# Designing a minibinder for a HicB family antitoxin

The target is a HicB family antitoxin from a type II toxin-antitoxin system of Senegalimassilia faecalis. The binding site combines a helix, an exposed strand and neighbouring loops. The binder is a 94-residue miniprotein.

Target sequence: MPAQKKGTAMDYIYEGRLEWVEDCWIASVPAFPGCFGSGESIERAVSAGAVALRLFIADFLDNGEALPDPKIPETPQIVFCVEVDSKFIQTSKCLTTELAAEELEATPAHVSQLVKAGELDAATIDGKELITIASVNDWPNQHSTEQ

Starting binder: MNLLDKLFKNRDSTIKIVDENGKVIVYEEKPEYETLIDLVQKVREKIRENFDEDEGIQITIILFEEDGNEFLIVQVANAKDFSSELFIYKIEGR

Modelled complex:
Amino acid sequence: MPAQKKGTAMDYIYEGRLEWVEDCWIASVPAFPGCFGSGESIERAVSAGAVALRLFIADFLDNGEALPDPKIPETPQIVFCVEVDSKFIQTSKCLTTELAAEELEATPAHVSQLVKAGELDAATIDGKELITIASVNDWPNQHSTEQ
Amino acid sequence: MNLLDKLFKNRDSTIKIVDENGKVIVYEEKPEYETLIDLVQKVREKIRENFDEDEGIQITIILFEEDGNEFLIVQVANAKDFSSELFIYKIEGR
Repeated sequence: MPAQKKGTAMDYIYEGRLEWVEDCWIASVPAFPGCFGSGESIERAVSAGAVALRLFIADFLDNGEALPDPKIPETPQIVFCVEVDSKFIQTSKCLTTELAAEELEATPAHVSQLVKAGELDAATIDGKELITIASVNDWPNQHSTEQ
Repeated sequence: MNLLDKLFKNRDSTIKIVDENGKVIVYEEKPEYETLIDLVQKVREKIRENFDEDEGIQITIILFEEDGNEFLIVQVANAKDFSSELFIYKIEGR
């Protein structure tokens, strides 16, 4: 059952479409405009599309928005089945310390110092410290640091 | 260039498939299904028997036609460690 919301881990089923455009495959999800993956192979495009779909669903759920109707035809070209739980919703809004450091053009140690100083926000998920994307994106504007 | 063509070597009940990491997957029989959605649900249930509830599973099924042959491609990916497997079946007379 697509768009079934029950328990902490939910399976979501949506139709996908596969197109060869110019020099790459595009795997898209019509129910979510702008949701697609691309790649030089079908496997890569579909994998990226599934990741994009999970992120779109996570964003809808985090904002309390109703998910689009799957509208799956009787003979779909692609069927995506992805899992989105509360843990994924939380991690989808975060970066590892290493990725945050790359984004800020800093060292991981410096990122940890900024978290300690309250200049970046962190969340602990599965015992691992992650840096919120919002605080990373906001940090240059607050401190006028050039990247 | 056509990765799917390179992966299909035999058209009997056993298909040797090479995934993105070079792993060979062999299957002796096709799954039974009435619709692709039904197949997704059956694959999910079968995989769930062998996975913890906390693992993220992604299942993608592609119905692909080439030269009058119909192919069913099932990708099963573990979102937690990014591992994946590809299962490719040739369907005749469906």

All structures and outcomes here come from computation, not experiment. Each mutant is compared with its parent, the best design so far. Residues belong to the binder unless marked as the target's.

## Polar side chains around the site

Problem: Loop residue Glu20 has no lasting target contact, while Arg48 in helix 2 forms salt bridges with target Asp11 and Glu83. After E20K+R48M, how well does the binder bind?

Solution: Probably far less well, and no reliable pose emerges. Methionine cannot pair with acids, a likely cost, though Lys20 may contribute.

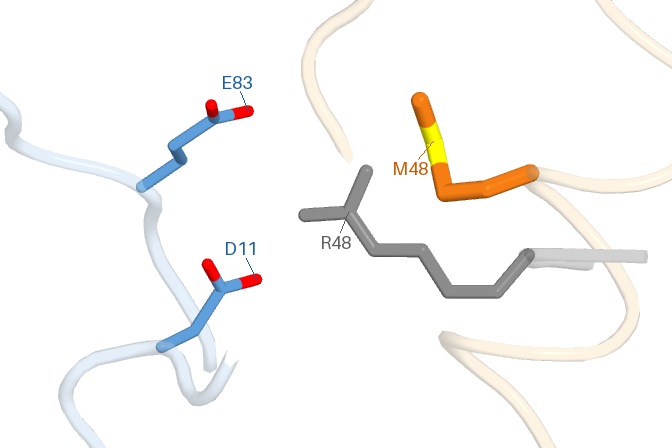
R48M beside target Asp11 and Glu83, with the old side chain gray, the new one orange and target residues blue. Throughout, dashed lines are the polar contacts of just the one model drawn; a bond that most other predictions lack is treated as absent in the text.

Problem: Glu53, in a loop, only grazes target Ala9. Does E53K disrupt association?

Solution: Yes, association is predicted to suffer, and the pose becomes uncertain. So faint a contact does not explain the loss.

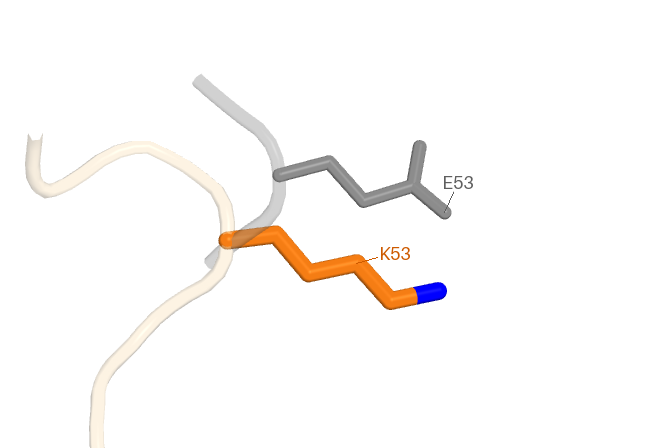
E53K, with no target residue near enough to draw.

Problem: Gln75 in strand 2 hydrogen-bonds to target Ser47. Would Q75L strengthen the grip?

Solution: No, the predicted grip is much weaker, with no dependable pose. Leucine's side chain cannot hydrogen-bond, which suggests that the serine needs a polar partner.

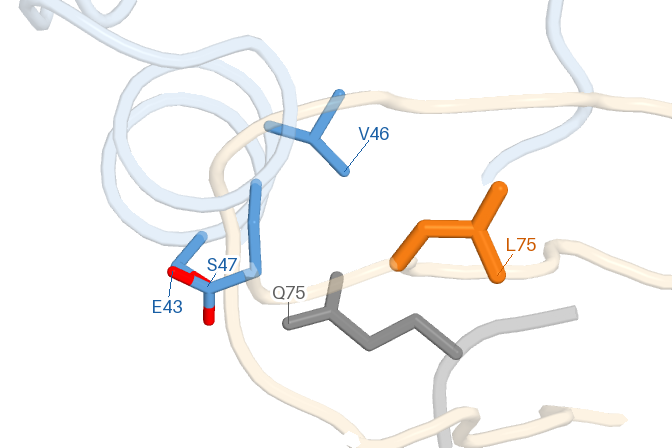
Q75L laid onto the parent's pose, near target Glu43, Val46 and Ser47.

Problem: Met1 has no steady target contact. Arg44 in helix 2 lies against target Asp11 and Cys81, forming a salt bridge with the former. Is M1R+R44V a worse binder than the parent?

Solution: Yes, it is predicted to bind worse and has no clear pose. Valine's lack of charge and reach is the likelier cause, but the mutations are not separated.

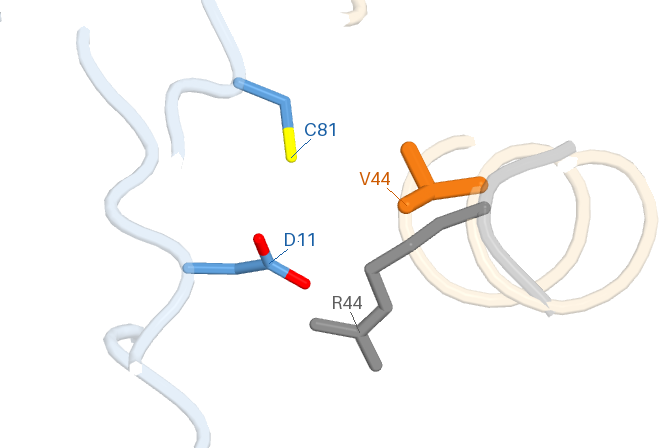
R44V beside target Asp11 and Cys81.

## The loops, helices and first strand

Problem: Gly56, in the loop before strand 1, has no persistent contact. What happens to binding with G56L?

Solution: Binding probably improves, and this mutant becomes the parent. Leu56 rests against target Glu83, Asp85 and Phe88, plausibly burying surface that glycine leaves open. The pose also shifts: Leu7 meets target Ser41 and Ile42, and Asn10 hydrogen-bonds to target Glu40.

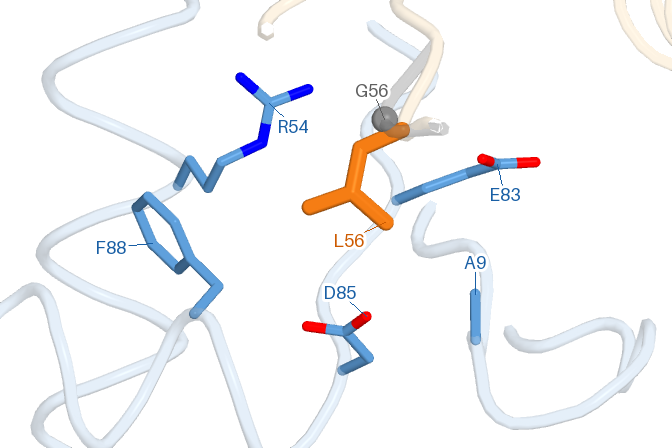
G56L among target Ala9, Arg54, Glu83, Asp85 and Phe88.

Problem: Leu4 in helix 1 makes no regular contact. In strand 1, Ile57 lies against target Glu83 and has backbone hydrogen bonds to it and target Arg54, while Ile62 touches target Val46 and Ile78. Predict the effect of L4F+I57V+I62W on complex formation.

Solution: It is predicted to be disfavoured. Phe4 stays clear of the target, Val57 retains only backbone bonds to Glu83, and Trp62 keeps the same partners. The Asn10 and Gln58 hydrogen bonds to the target disappear, perhaps because bulky tryptophan displaces the strand.

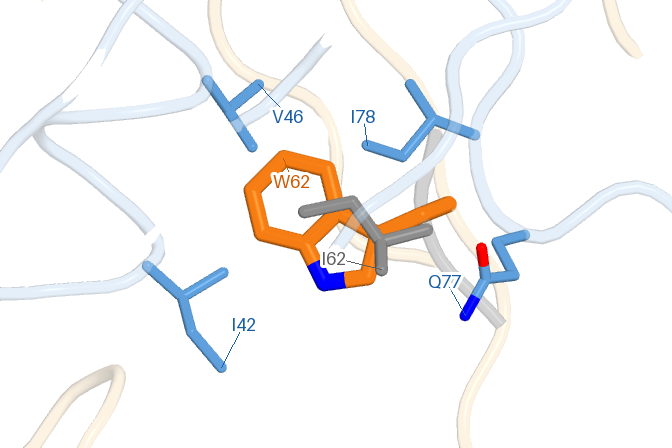
I62W near target Ile42, Val46, Gln77 and Ile78.

Problem: Leu7 in helix 1 touches target Ile42 and has a backbone bond to target Ser41, which Phe8 brushes. Ile61 pairs backbones with target Val79. How well does L7Q+F8K+I61M bind?

Solution: Probably far less well than the parent. Met61 keeps its pairing, but Gln7 merely skims target Glu43, Lys8 has no stable contact, and Ile57 loses its backbone pairing. Replacing nonpolar side chains with polar ones may loosen this edge.

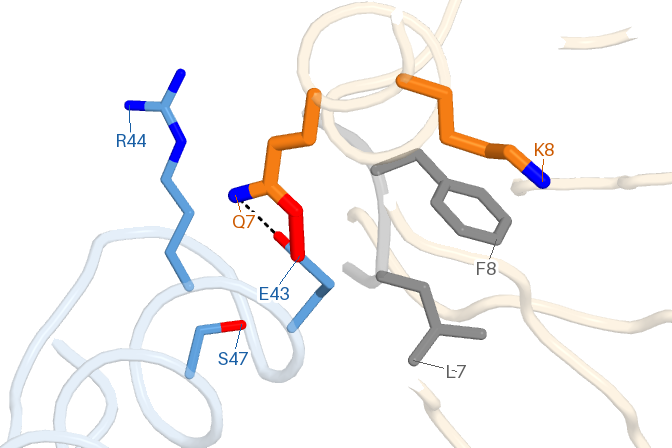
L7Q and F8K, with the parent laid onto the new pose, near target Glu43, Arg44 and Ser47.

Problem: Leu56 sits against target Glu83, Asp85 and Phe88, and Ile62 against target Val46 and Ile78. Does L56Y+I62L disrupt association?

Solution: Yes, severely, according to the prediction, which yields no trustworthy pose. Tyrosine may be too large, or leucine the wrong shape; either could be responsible.

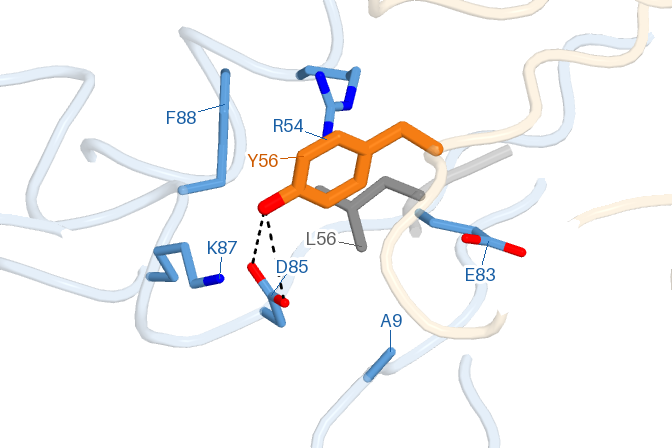
L56Y among target Ala9, Arg54, Glu83, Asp85, Lys87 and Phe88.

## Facing the target's helix and strand

Problem: Loop residue Ala79 scarcely reaches target Arg54. Would A79V strengthen the grip?

Solution: No, the predicted grip weakens. Val79 does press against Arg54, and Arg44 gains contact with target Cys81, so the contacts leave the decline unexplained.

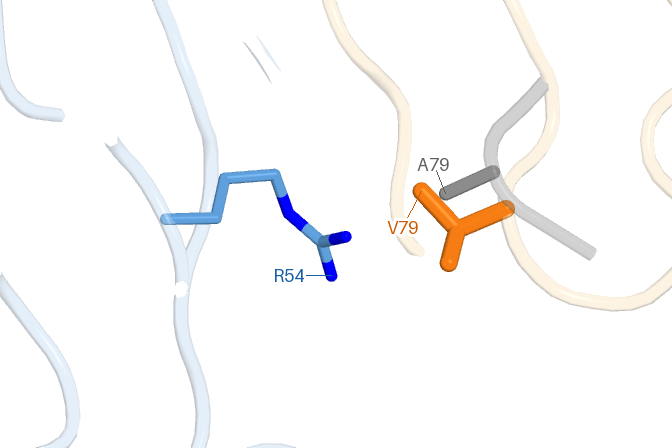
A79V beside target Arg54.

Problem: In helix 2, Ile37 touches target Ile13 and Ile72, and Val40 touches target Val79 and Cys81. Ile57 lies against target Glu83 and pairs backbones with it. Is I37V+V40K+I57L worse than the parent?

Solution: Yes, it is expected to bind worse. In a different pose, Lys40 forms salt bridges with target Asp11 and Glu83, Val37 moves to Asp11, and Leu57 hardly meets Glu83. The new charge pairs apparently fail to repay the lost nonpolar contacts and strand pairing.

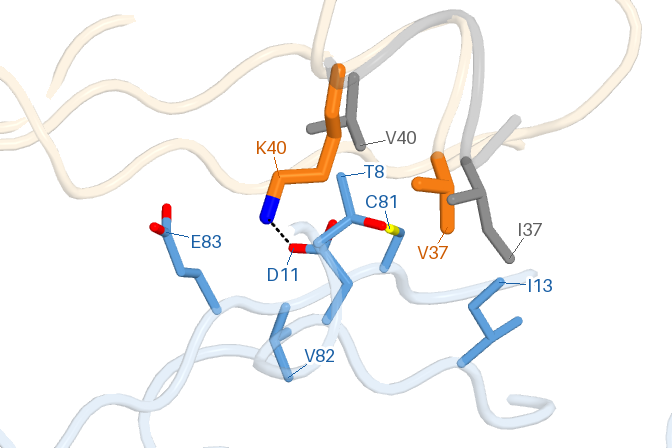
V40K and I37V, with the parent laid onto the new pose, near target Thr8, Asp11, Ile13, Cys81, Val82 and Glu83.

Problem: Arg44 forms salt bridges with target Asp11 and Glu83. In strand 1, Gln58 touches target Ala50 and Val82 and hydrogen-bonds to target Arg54, while Thr60 meets target Val46 and Phe80. What happens to binding with R44A+Q58V+T60F?

Solution: It probably deteriorates sharply, and no convincing pose remains. Lost polar interactions and crowding by phenylalanine are both plausible causes.

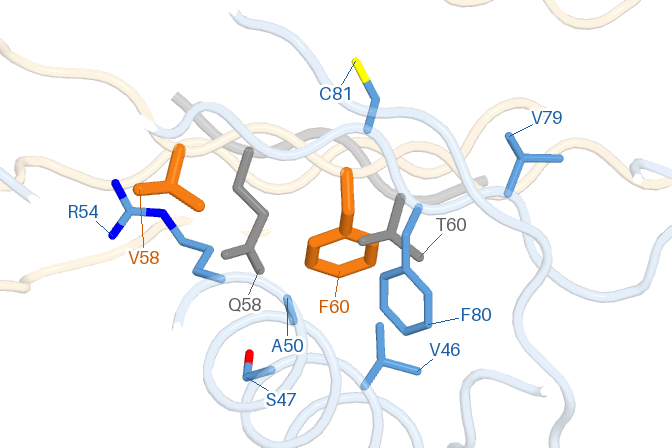
T60F and Q58V facing target Val46, Ser47, Ala50, Arg54, Val79, Phe80 and Cys81.

Problem: Leu7 contacts target Ser41 and Ile42, Glu45 in helix 2 has no lasting partner, and Ile59 pairs backbones with target Cys81. Predict the effect of L7I+E45D+I59K on complex formation.

Solution: It is predicted to be strongly disfavoured, with the pose unresolved. A charge at 59 may unsettle the pairing strand, although the other mutations could share the blame.

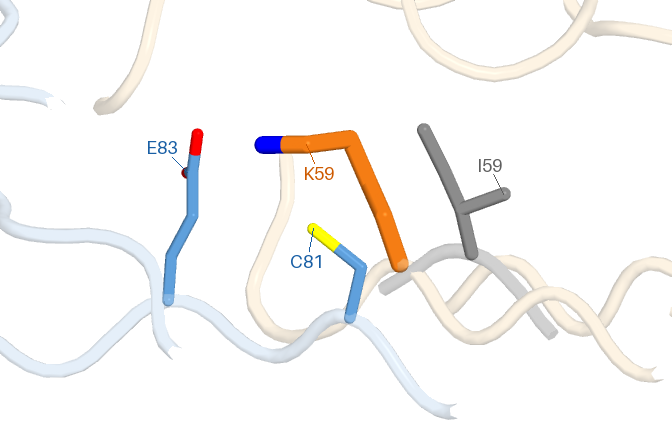
I59K laid onto the parent's pose, near target Cys81 and Glu83.

## Around target Arg54 and Glu83

Problem: Arg44 bridges to target Asp11 and Glu83, and Gln58 hydrogen-bonds to target Arg54. After R44K+Q58D, how well does the binder bind?

Solution: Probably better, and both mutations are carried forward. Lys44 preserves the salt bridges, Asp58 forms one with Arg54, and Asp54 gains one with target Lys87, although Ile57 loses its backbone pairing. Better charge matching is a reasonable explanation, but neither mutation is tested alone.

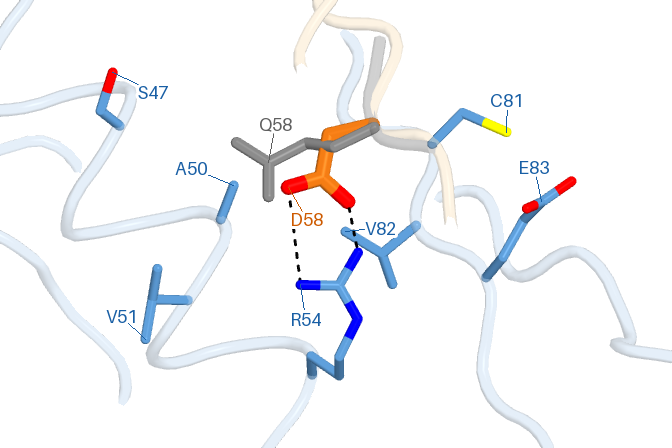
Q58D among target Ser47, Ala50, Val51, Arg54, Cys81, Val82 and Glu83.

Problem: In the new parent, Ala79 still just brushes target Arg54. Does A79V disrupt association here?

Solution: No, predicted association is essentially unaffected, so the parent stays. Val79 leans on Arg54, Asp58 gains contact with target Val82, and Lys44 packs less against target Glu83. Valine's effect seems to depend on its surroundings.

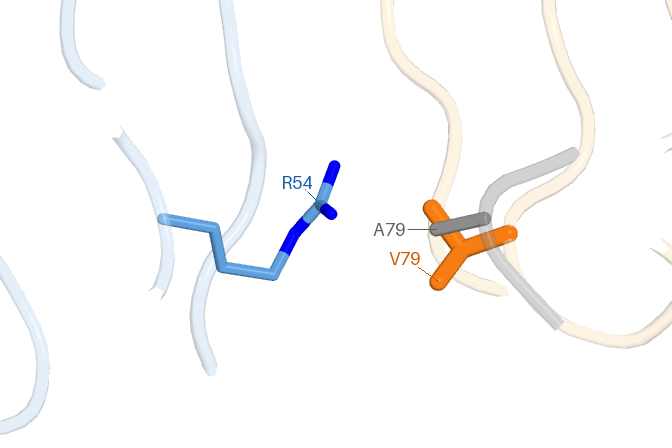
A79V beside target Arg54.

Problem: Phe8 skims target Ser41, and Ile57 has a backbone hydrogen bond to target Glu83. Would F8Y+I57V strengthen the grip?

Solution: No, predicted binding stays roughly level, and neither mutation is kept. Tyr8 only grazes the target and Val57 keeps the bond, which needs no particular side chain. Small gains and losses elsewhere may cancel.

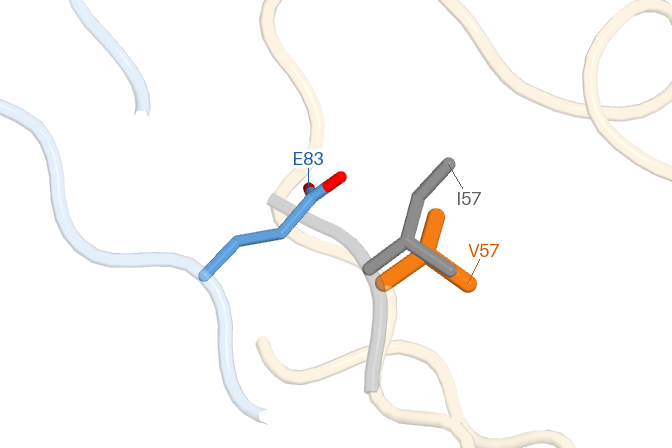
I57V beside target Glu83.

Problem: Loop residue Glu55 lightly touches target Glu83, Thr60 meets target Val46 and Phe80, and Ala79 brushes target Arg54. Is E55D+T60A+A79V worse than the parent?

Solution: No, it is predicted to bind better, and all three are kept. Asp55 remains peripheral, Ala60 touches only Phe80, and Val79 rests on Arg54. Gln75 now reaches Val46 and hydrogen-bonds to the backbone of target Glu43, while Asp54 loses its salt bridge. A smaller residue at 60 may let the surfaces settle closer, but no mutant isolates it.

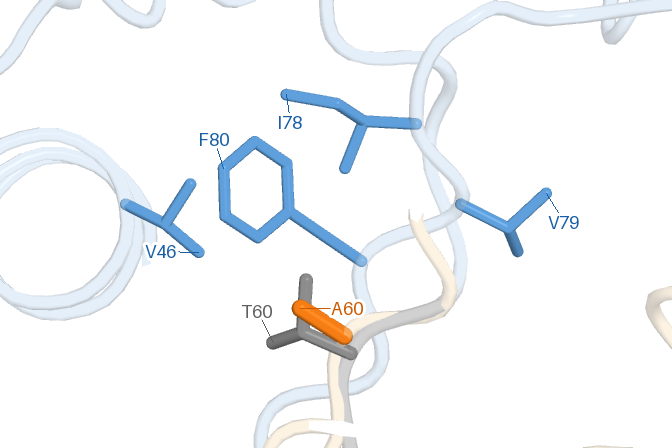
T60A near target Val46, Ile78, Val79 and Phe80.

## What this target wants

The best design carries R44K+E55D+G56L+Q58D+T60A+A79V. It is predicted to bind far better than the start, with a confidently modelled interface.

Final binder: MNLLDKLFKNRDSTIKIVDENGKVIVYEEKPEYETLIDLVQKVKEKIRENFDEDDLIDIAIILFEEDGNEFLIVQVANVKDFSSELFIYKIEGR

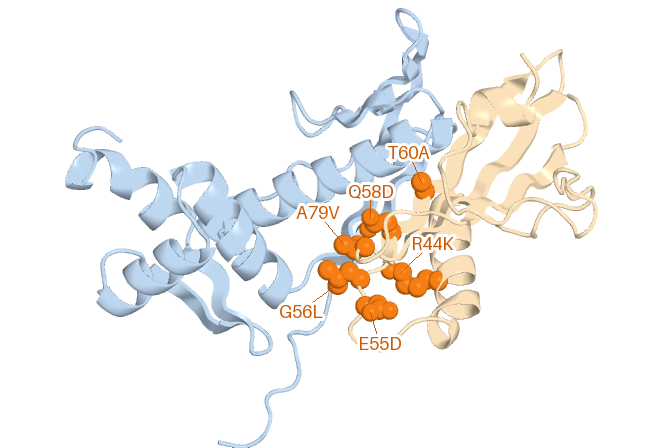
The final complex, with the target pale blue, the binder pale orange and mutated side chains as orange spheres.

The predictions favour a strand whose backbone, at Ile59, Ile61 and Leu63, pairs with target Cys81, Val79 and Gln77. Nonpolar side chains surround it: Leu56 by target Phe88, a small residue at 60 over target Phe80, Ile62 against target Val46 and Ile78, Leu7 on target Ile42, and Ile37 and Val40 on helix 2.

They also favour positive charges at 44 and 48 facing target Asp11 and Glu83, aspartate at 58 opposite target Arg54, and a hydrogen-bonding side chain at 75 for target Ser47.

On this computed evidence, avoid making those polar positions nonpolar or putting lysine at 53. Aromatics at 56, 60 or 62 and lysine at 40 or 59 also look risky, though they appear only in combinations. An added contact does not by itself promise better predicted binding.